Student: The surface this nanobody covers is a mostly helical patch on a DUF4767 domain-containing protein from Clostridia, with charged and polar side chains set among nonpolar ones.

The target is: MSKYEKKVYGKFSSIVNYLHEAVMSGSASSSYEDGSDYQDGDYQMALRVYERYSWTGANRVSLTLVVAGSHQEYWVTAITSGGSQGMFMKVNTLGESSFLETIVKAIDQL

The starting binder is: DVQLQASGGGSVQAGGSLRLSCVASQNISSFLLIGWYRQVPGSQRERVALILGILILYAGSVEGRFTISRDNAKNSIYLQMNNLKPEDSAVYYCRAISDSDYWGQGTQVTVSS

Structure prediction before any mutation:
């Protein structure tokens, strides 16, 4: 399980949409699973949960993104974990690292 | 607001090439995301090729055949499509994310076998 956090600046919806596209693009089979949005005055939070199957096997890697804050100043948290289907699925550390590495590069450009 | 104008679509036989262009009404050098998507009727719009800062990402089905590029001086985004296949037939859309999320009008690409 890996975590990356950074304070970023900009328009909330642009940050969320940009990060969403960074997760969903590329050669891996990524899917958006679920999320939540919250707004109270200037405070905004977006939660997004994604999964990707390892291209080397039937392993699943999950990614949770949170963007939260106010006044064009937001915290971005990205957490990845390897998963097992409870049968013979293997956790693929290369897949987990690749998933996080892509989103970390995208976050760092903000 | 950013306006995006896509062009360069057309009909071509399998194995052929096309080059799509998208002209933005503003300077694109600082955009967070620019790229190409495509859609066939009855399906969801799918990602084709994206530029996210220094990252360039391709859908697996087009990697090695398509090349995205940009010309900041002309506020333009290009998609060079080589070795086209019938399954590449779709309406192609350009997209930009900057202060907001903008989409261009589509350009039709039709690849016949």
């Amino acid at each position: 399980m890996s975590k990356y956090e950074k304070k970023v600046y900009g328009k909330f919806s642009s940050i969320v949409n940009y990060l969403h596209e960074a997760v969903m693009s590329g050669s891996a089979s990524s899917s958006y699973e679920d999320g939540s949005d919250y707004q109270d005055g200037d405070y905004q939070m977006a939660l997004r949960v994604y999964e990707r199957y390892s291209w080397t096997g039937a392993n699943r890697v999950s990614l949770t993104l949170v963007v939260a804050g106010s006044h064009q100043e937001y915290w971005v948290t990205a957490i990845t974990s390897g998963g097992s289907q409870g049968m013979f699925m293997k956790v693929n550390t290369l897949g987990e690292s690749s998933f996080l590495e892509t989103i970390v590069k995208a976050i760092d450009q903000l | 607001d950013v306006q995006l104008q896509a062009s360069g679509g057309g009909s071509v036989q399998a194995g052929g090439s096309l080059r799509l262009s998208c002209v933005a009404s503003q300077n694109i050098s600082s955009f967070l995301l620019i790229g190409w998507y495509r859609q066939v009727p009855g399906s969801q719009r799918e990602r084709v090729a994206l530029i996210l800062g220094i990252l360039i990402l391709y859908a697996g089905s087009v990697e090695g055949r398509f090349t995205i590029s940009r010309d900041n001086a002309k506020n333009s985004i290009y998609l060079q499509m080589n070795n086209l296949k019938p399954e590449d037939s779709a309406v192609y859309y350009c997209r930009a994310i900057s202060d907001s999320d903008y989409w261009g009008q589509g350009t039709q690409v039709t690849v016949s076998s």

How do they meet?

Tutor: Every structure and outcome here is a model's prediction, untested by experiment. Numbering runs sequentially along each chain, without an antibody scheme.

Target E21 forms salt bridges with the binder's R47 and R95, accepts a hydrogen bond from Y37 and lies against L33. In CDR1, L32 rests on target S14, Y18 and L110. CDR2 covers target Y18, A22, S25, K105 and A106, and its backbone hydrogen-bonds to Q109. CDR3 reaches target S14 and N17.

Student: With that design as the current lead, what does L55E/I97N do?

Tutor: It is predicted to bind far worse. In the lead, L55 in CDR2 lies against target K105 and A106, and I97 in CDR3 against target S14 and N17. The variant has no reliable placement. Losing nonpolar surface may be the cause, but the two changes cannot be separated.

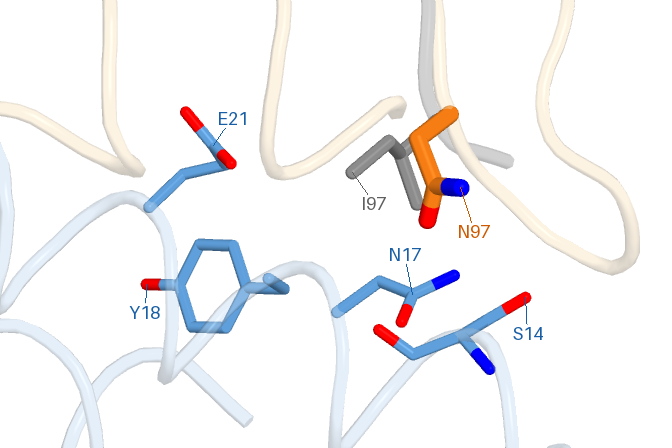
I97N laid onto the earlier pose, with the old side chain gray, the new one orange, and target S14, N17, Y18 and E21 blue. In every panel, a dashed line is a polar contact in that particular model; the description keeps to bonds found in a majority of the models.

Student: What about S98L/D101K, both in CDR3?

Tutor: The modelled interaction gets much weaker. S98 hydrogen-bonds through its backbone to target S14, and D101 bonds to target N17, whereas the variant cannot be positioned with confidence. Added bulk, reversed charge or both may disturb the loop.

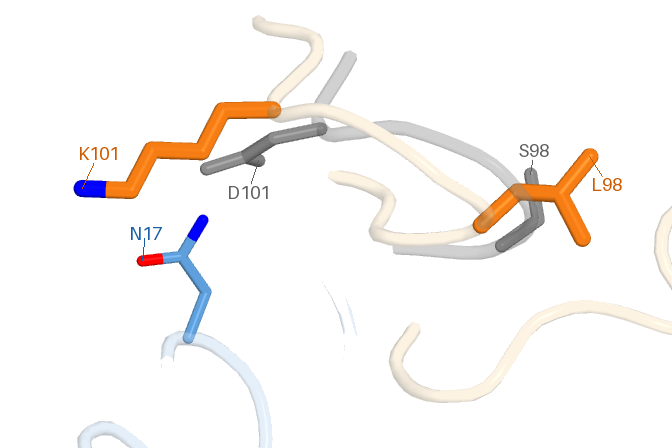
S98L/D101K with target N17.

Student: And S98D/D101S at the same positions?

Tutor: That design is also much less likely to bind, by the model. Its placement is too uncertain to say whether the bonds to target S14 and N17 survive. Neither new residue is large, so bulk alone seems unable to explain both results.

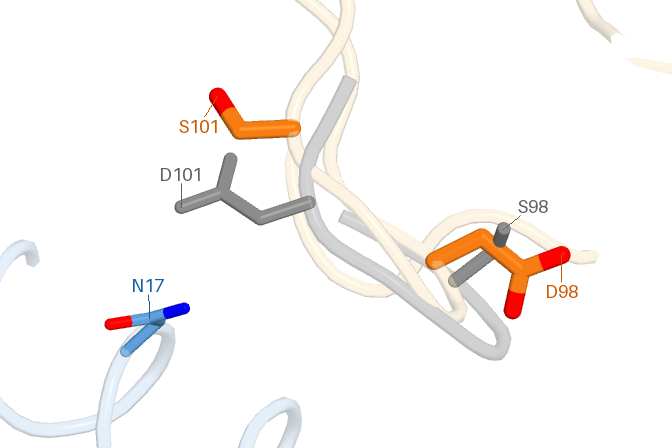
S98D/D101S with target N17.

Student: How does G53R/S98A fare?

Tutor: It is predicted to bind better and becomes the current lead. G53 in CDR2 only grazes target Q109, while arginine lies against Y18 and Q109 and hydrogen-bonds to the Q109 backbone. A98 keeps the backbone bond to target S14, which needs no serine hydroxyl. Binder I54 now rests against target Q109, although it and L52 lose their backbone bonds there, and D101 loses its bond to target N17. The arginine's reach is a plausible source of the gain, but S98A may contribute.

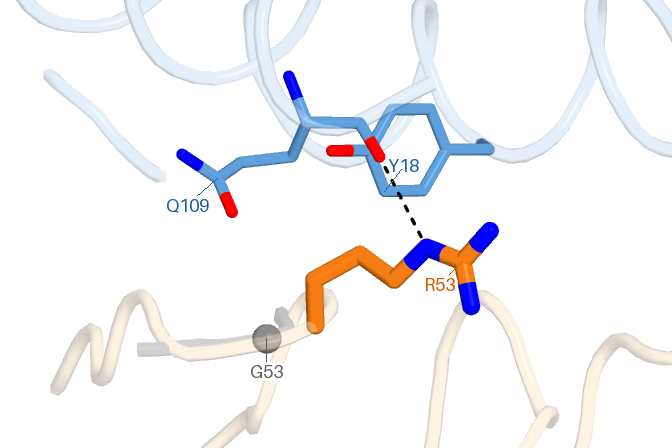
G53R with target Y18 and Q109.

Student: What happens with L32Y/I97S on that lead?

Tutor: The modelled interface deteriorates sharply. Y32 keeps leucine's contacts with target S14 and Y18 and adds a hydrogen bond to N17, but loses L110. S97 gives up isoleucine's hold on target S14 and N17. Against target E21, binder L52 gains packing and R95 loses it. A new hydrogen bond apparently does not repay the lost nonpolar contact.

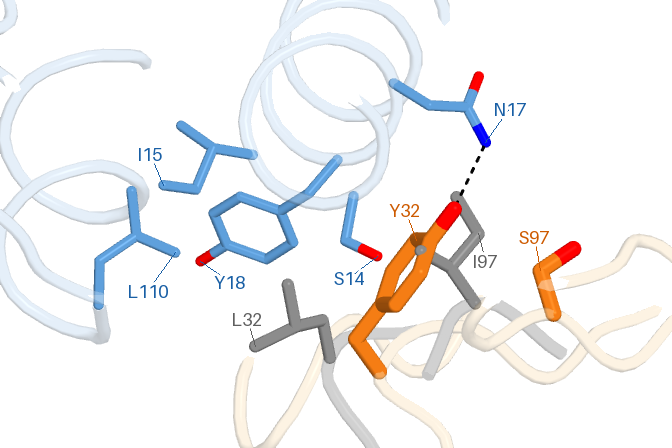
L32Y/I97S with target S14, I15, N17, Y18 and L110.

Student: And I54N/R95W?

Tutor: This is expected to be a far weaker binder. The lead has I54 against target Q109 and R95, in CDR3, paired with target E21; the variant finds no dependable pose. Tryptophan cannot form that salt bridge, a likely cost, though I54N may share the blame.

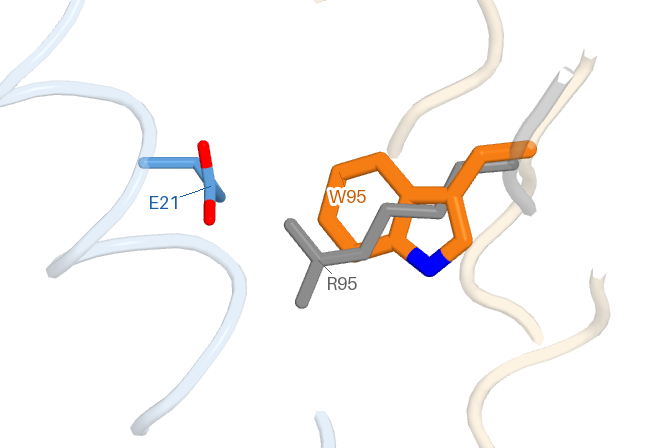
R95W with target E21.

Student: What does L57G/S100M do?

Tutor: Predicted binding is about the same, so the lead stays. Glycine gives up most of the contact between L57, in CDR2, and target S25. Position 100 in CDR3 only brushes target S14 with either side chain. Binder R47 also loses target S25, while L52 gains E21. This suggests that the leucine at 57 is dispensable.

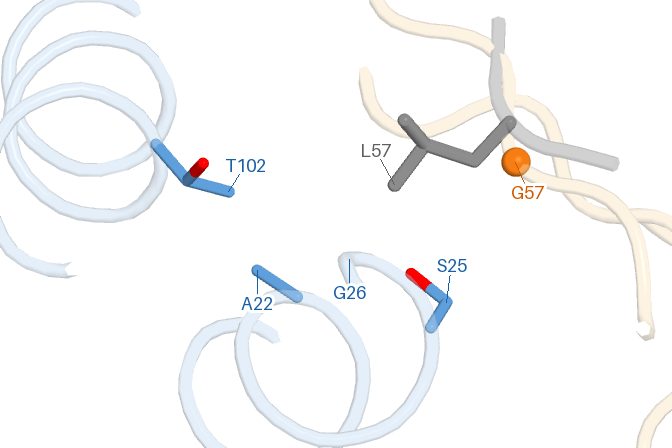
L57G with target A22, S25, G26 and T102.

Student: How about L33K/D99H?

Tutor: By the model, it is far less likely to bind. L33 in CDR1 sits against target E21, and the backbone of D99 in CDR3 bonds to target S14. The variant's contacts cannot be trusted. Lysine might seem a good partner for glutamate, but two binder arginines already serve it, and another positive charge may crowd them. The role of D99H is unresolved.

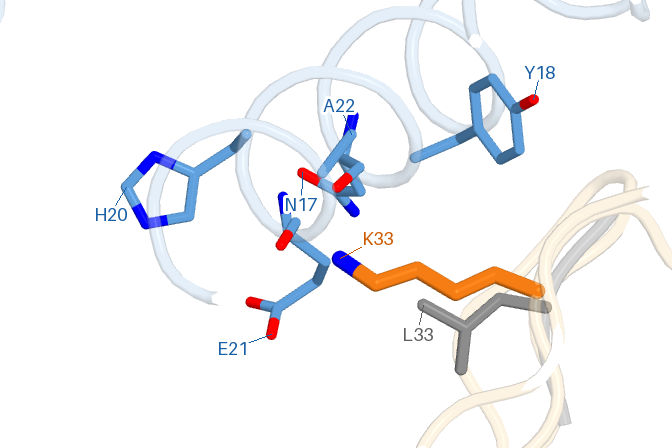
L33K laid onto the earlier pose, with target N17, Y18, H20, E21 and A22.

Student: What comes of R95A/D99F?

Tutor: The design is predicted to bind worse. Alanine loses both the salt bridge and the packing with target E21. F99 keeps the backbone bond to target S14 and adds one to K11. Meanwhile R53 leaves target Y18, and I54 trades packing for a backbone bond at target Q109. The lost charge pair probably outweighs the additions.

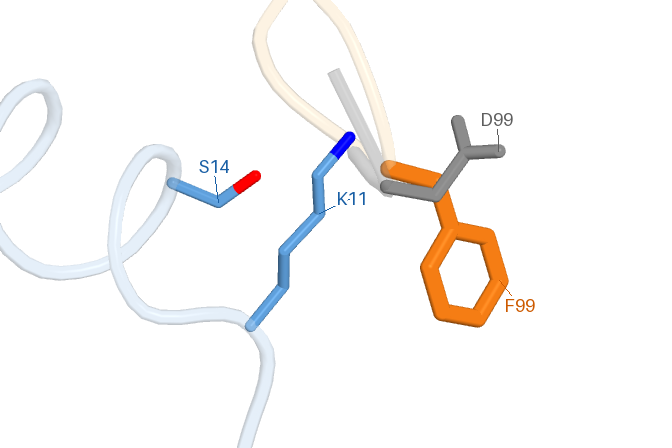
D99F with target K11 and S14.

Student: And I54V alone?

Tutor: The modelled interaction is essentially unchanged, and the lead keeps I54. Valine, one carbon smaller, hardly reaches target Q109, so isoleucine's contact there seems to be worth little.

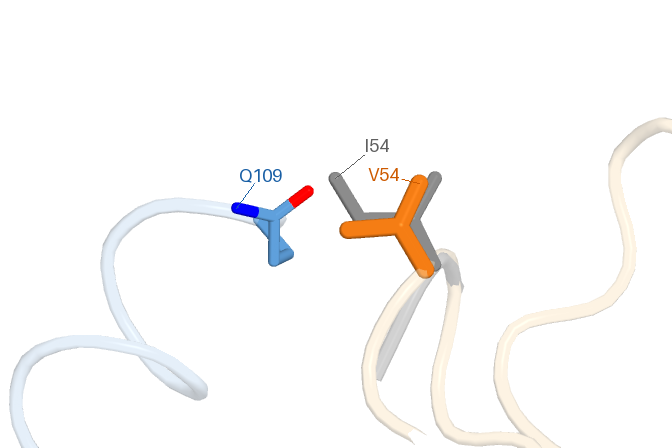
I54V with target Q109.

Student: What about L50K?

Tutor: It is expected to be a much weaker binder. L50 in CDR2 makes only glancing contact with target E21 and S25, and the variant has no convincing placement, so contacts do not explain the size of the drop. Perhaps leucine supports neighbouring binder residues in a spot that suits a charge poorly.

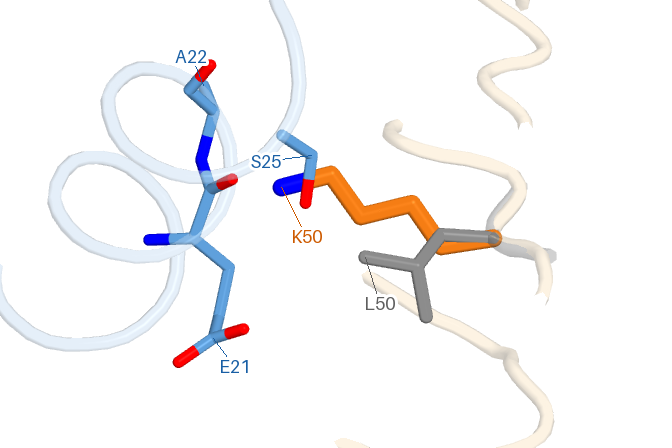
L50K laid onto the earlier pose, with target E21, A22 and S25.

Student: How does I54R fare?

Tutor: The modelled interface improves, and I54R joins G53R/S98A in the current lead. Isoleucine's packing against target Q109 gives way to a backbone hydrogen bond, and the backbones of binder L52 and L55 bond to Q109 too, although R53 loses target Y18. Since the new bonds come from the main chain, arginine may help indirectly, by changing how CDR2 sits.

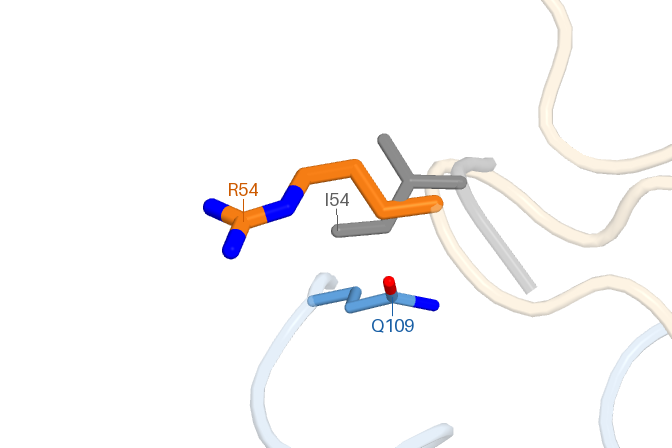
I54R with target Q109.

Student: What does L55F/D101V do to this lead?

Tutor: The modelled interaction gets far weaker. F55 still touches target K105 and A106, but lies against Q109 in place of leucine's backbone bond, and binder L52 and R54 lose their bonds to Q109 as well. V101 makes fuller contact with target N17 than aspartate does. The ring may displace CDR2, though a cost from D101V cannot be excluded.

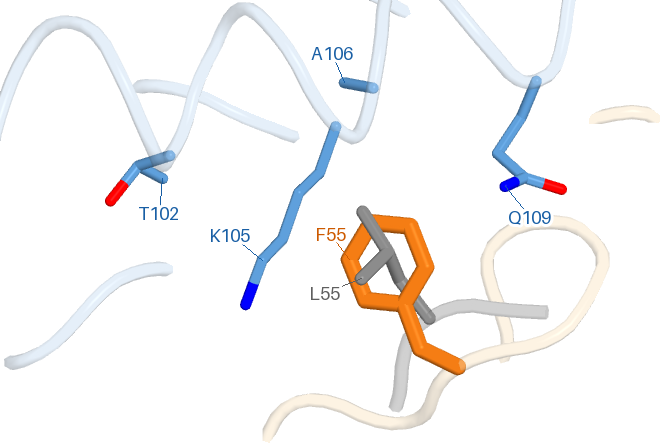
L55F with target T102, K105, A106 and Q109.

Student: And S29D/L57K?

Tutor: This is expected to be a stronger binder, and both changes enter the current lead. Position 29 in CDR1 has no lasting contact with the target before or after. K57 keeps leucine's contact with target S25 but loses T102. Binder L52 gains target E21 and R53 regains Y18, while L55 loses its backbone bond to Q109. A small shift of CDR2 may help, but the contacts do not show which change is responsible.

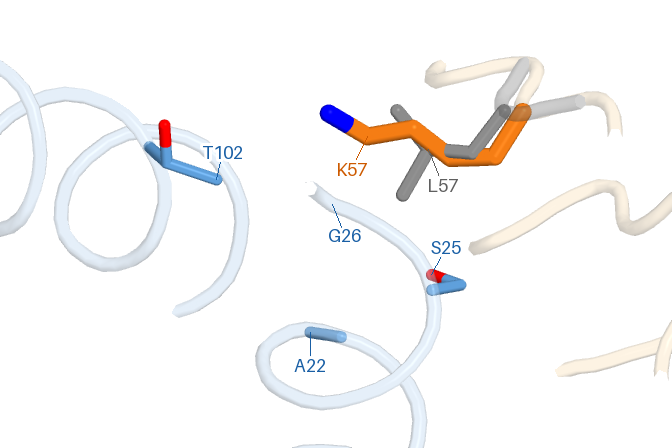
L57K with target A22, S25, G26 and T102.

Student: What happens with R53V/D101N?

Tutor: It is less likely to bind, by the model. Valine touches target Y18 and Q109 as arginine does, and N101, like aspartate, only skims target N17. The contacts leave the decline unexplained; arginine's length, or the charge at either position, could matter.

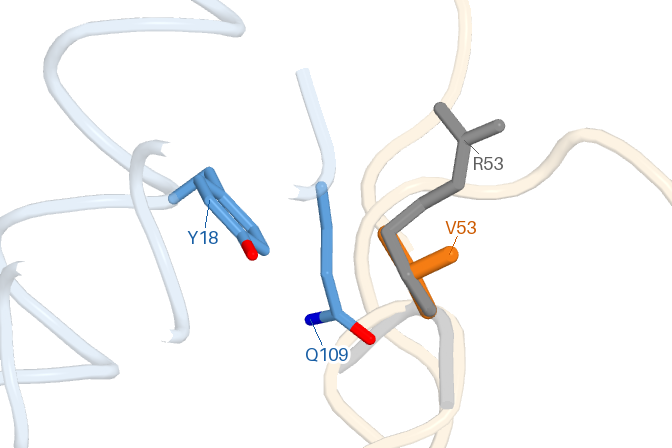
R53V with target Y18 and Q109.

Student: And R53Y?

Tutor: That design is predicted to bind far worse. Tyrosine keeps target Q109 but meets K105 in place of Y18. Binder L52 and R54 lose their backbone bonds to target Q109, and L55 loses target A106. This change comes alone, so arginine is clearly preferred to tyrosine, perhaps because a flexible chain fits where a rigid ring shifts the loop.

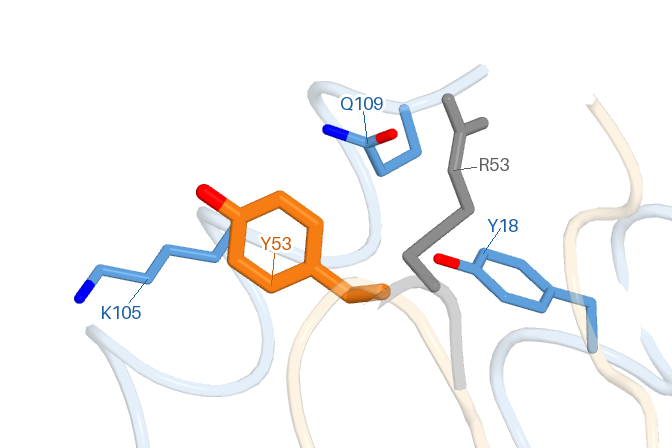
R53Y with target Y18, K105 and Q109, the old binder laid onto the new pose.

Student: Which design is best overall?

Tutor: The one carrying S29D/G53R/I54R/L57K/S98A. It is predicted to bind far better than the start, and its interface is modelled with confidence.

Its sequence is: DVQLQASGGGSVQAGGSLRLSCVASQNIDSFLLIGWYRQVPGSQRERVALILRRLIKYAGSVEGRFTISRDNAKNSIYLQMNNLKPEDSAVYYCRAIADSDYWGQGTQVTVSS

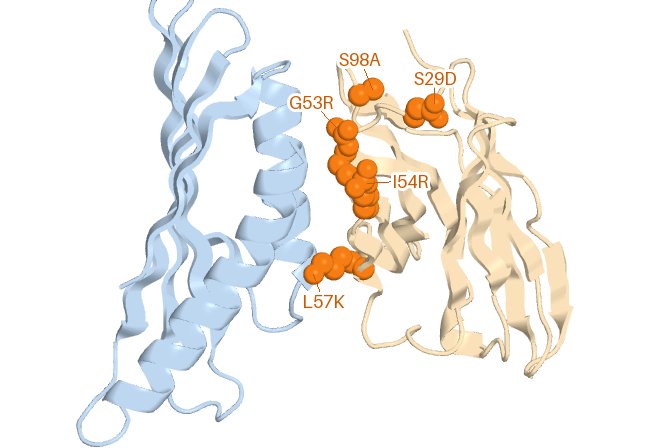
The whole final complex, with the target pale blue, the binder pale orange and the side chains that differ from the start as orange spheres.

Student: So what does this target want from a binder?

Tutor: The predictions favor surrounding target E21 with the binder's positive R47 and R95, the hydroxyl of Y37, and nonpolar L33 and L52. They favor aliphatic side chains at binder 32 and 97, over target S14, N17, Y18 and L110, and at binder 55, against target K105 and A106. Backbone hydrogen bonds tie binder 52 and 54 to target Q109, and binder 98 and 99 to target S14. Arginine is the preferred residue among those tried at binder 53 and 54, while 57 accepts glycine or lysine.

In the binder, they argue most directly against lysine at 50 and tyrosine at 53. Designs that replace R95 or D101, put polar residues at 33, 55 or 97, or put rings at 32 or 55 are also predicted to bind worse, though each of those changes comes paired with another, so its own cost is uncertain.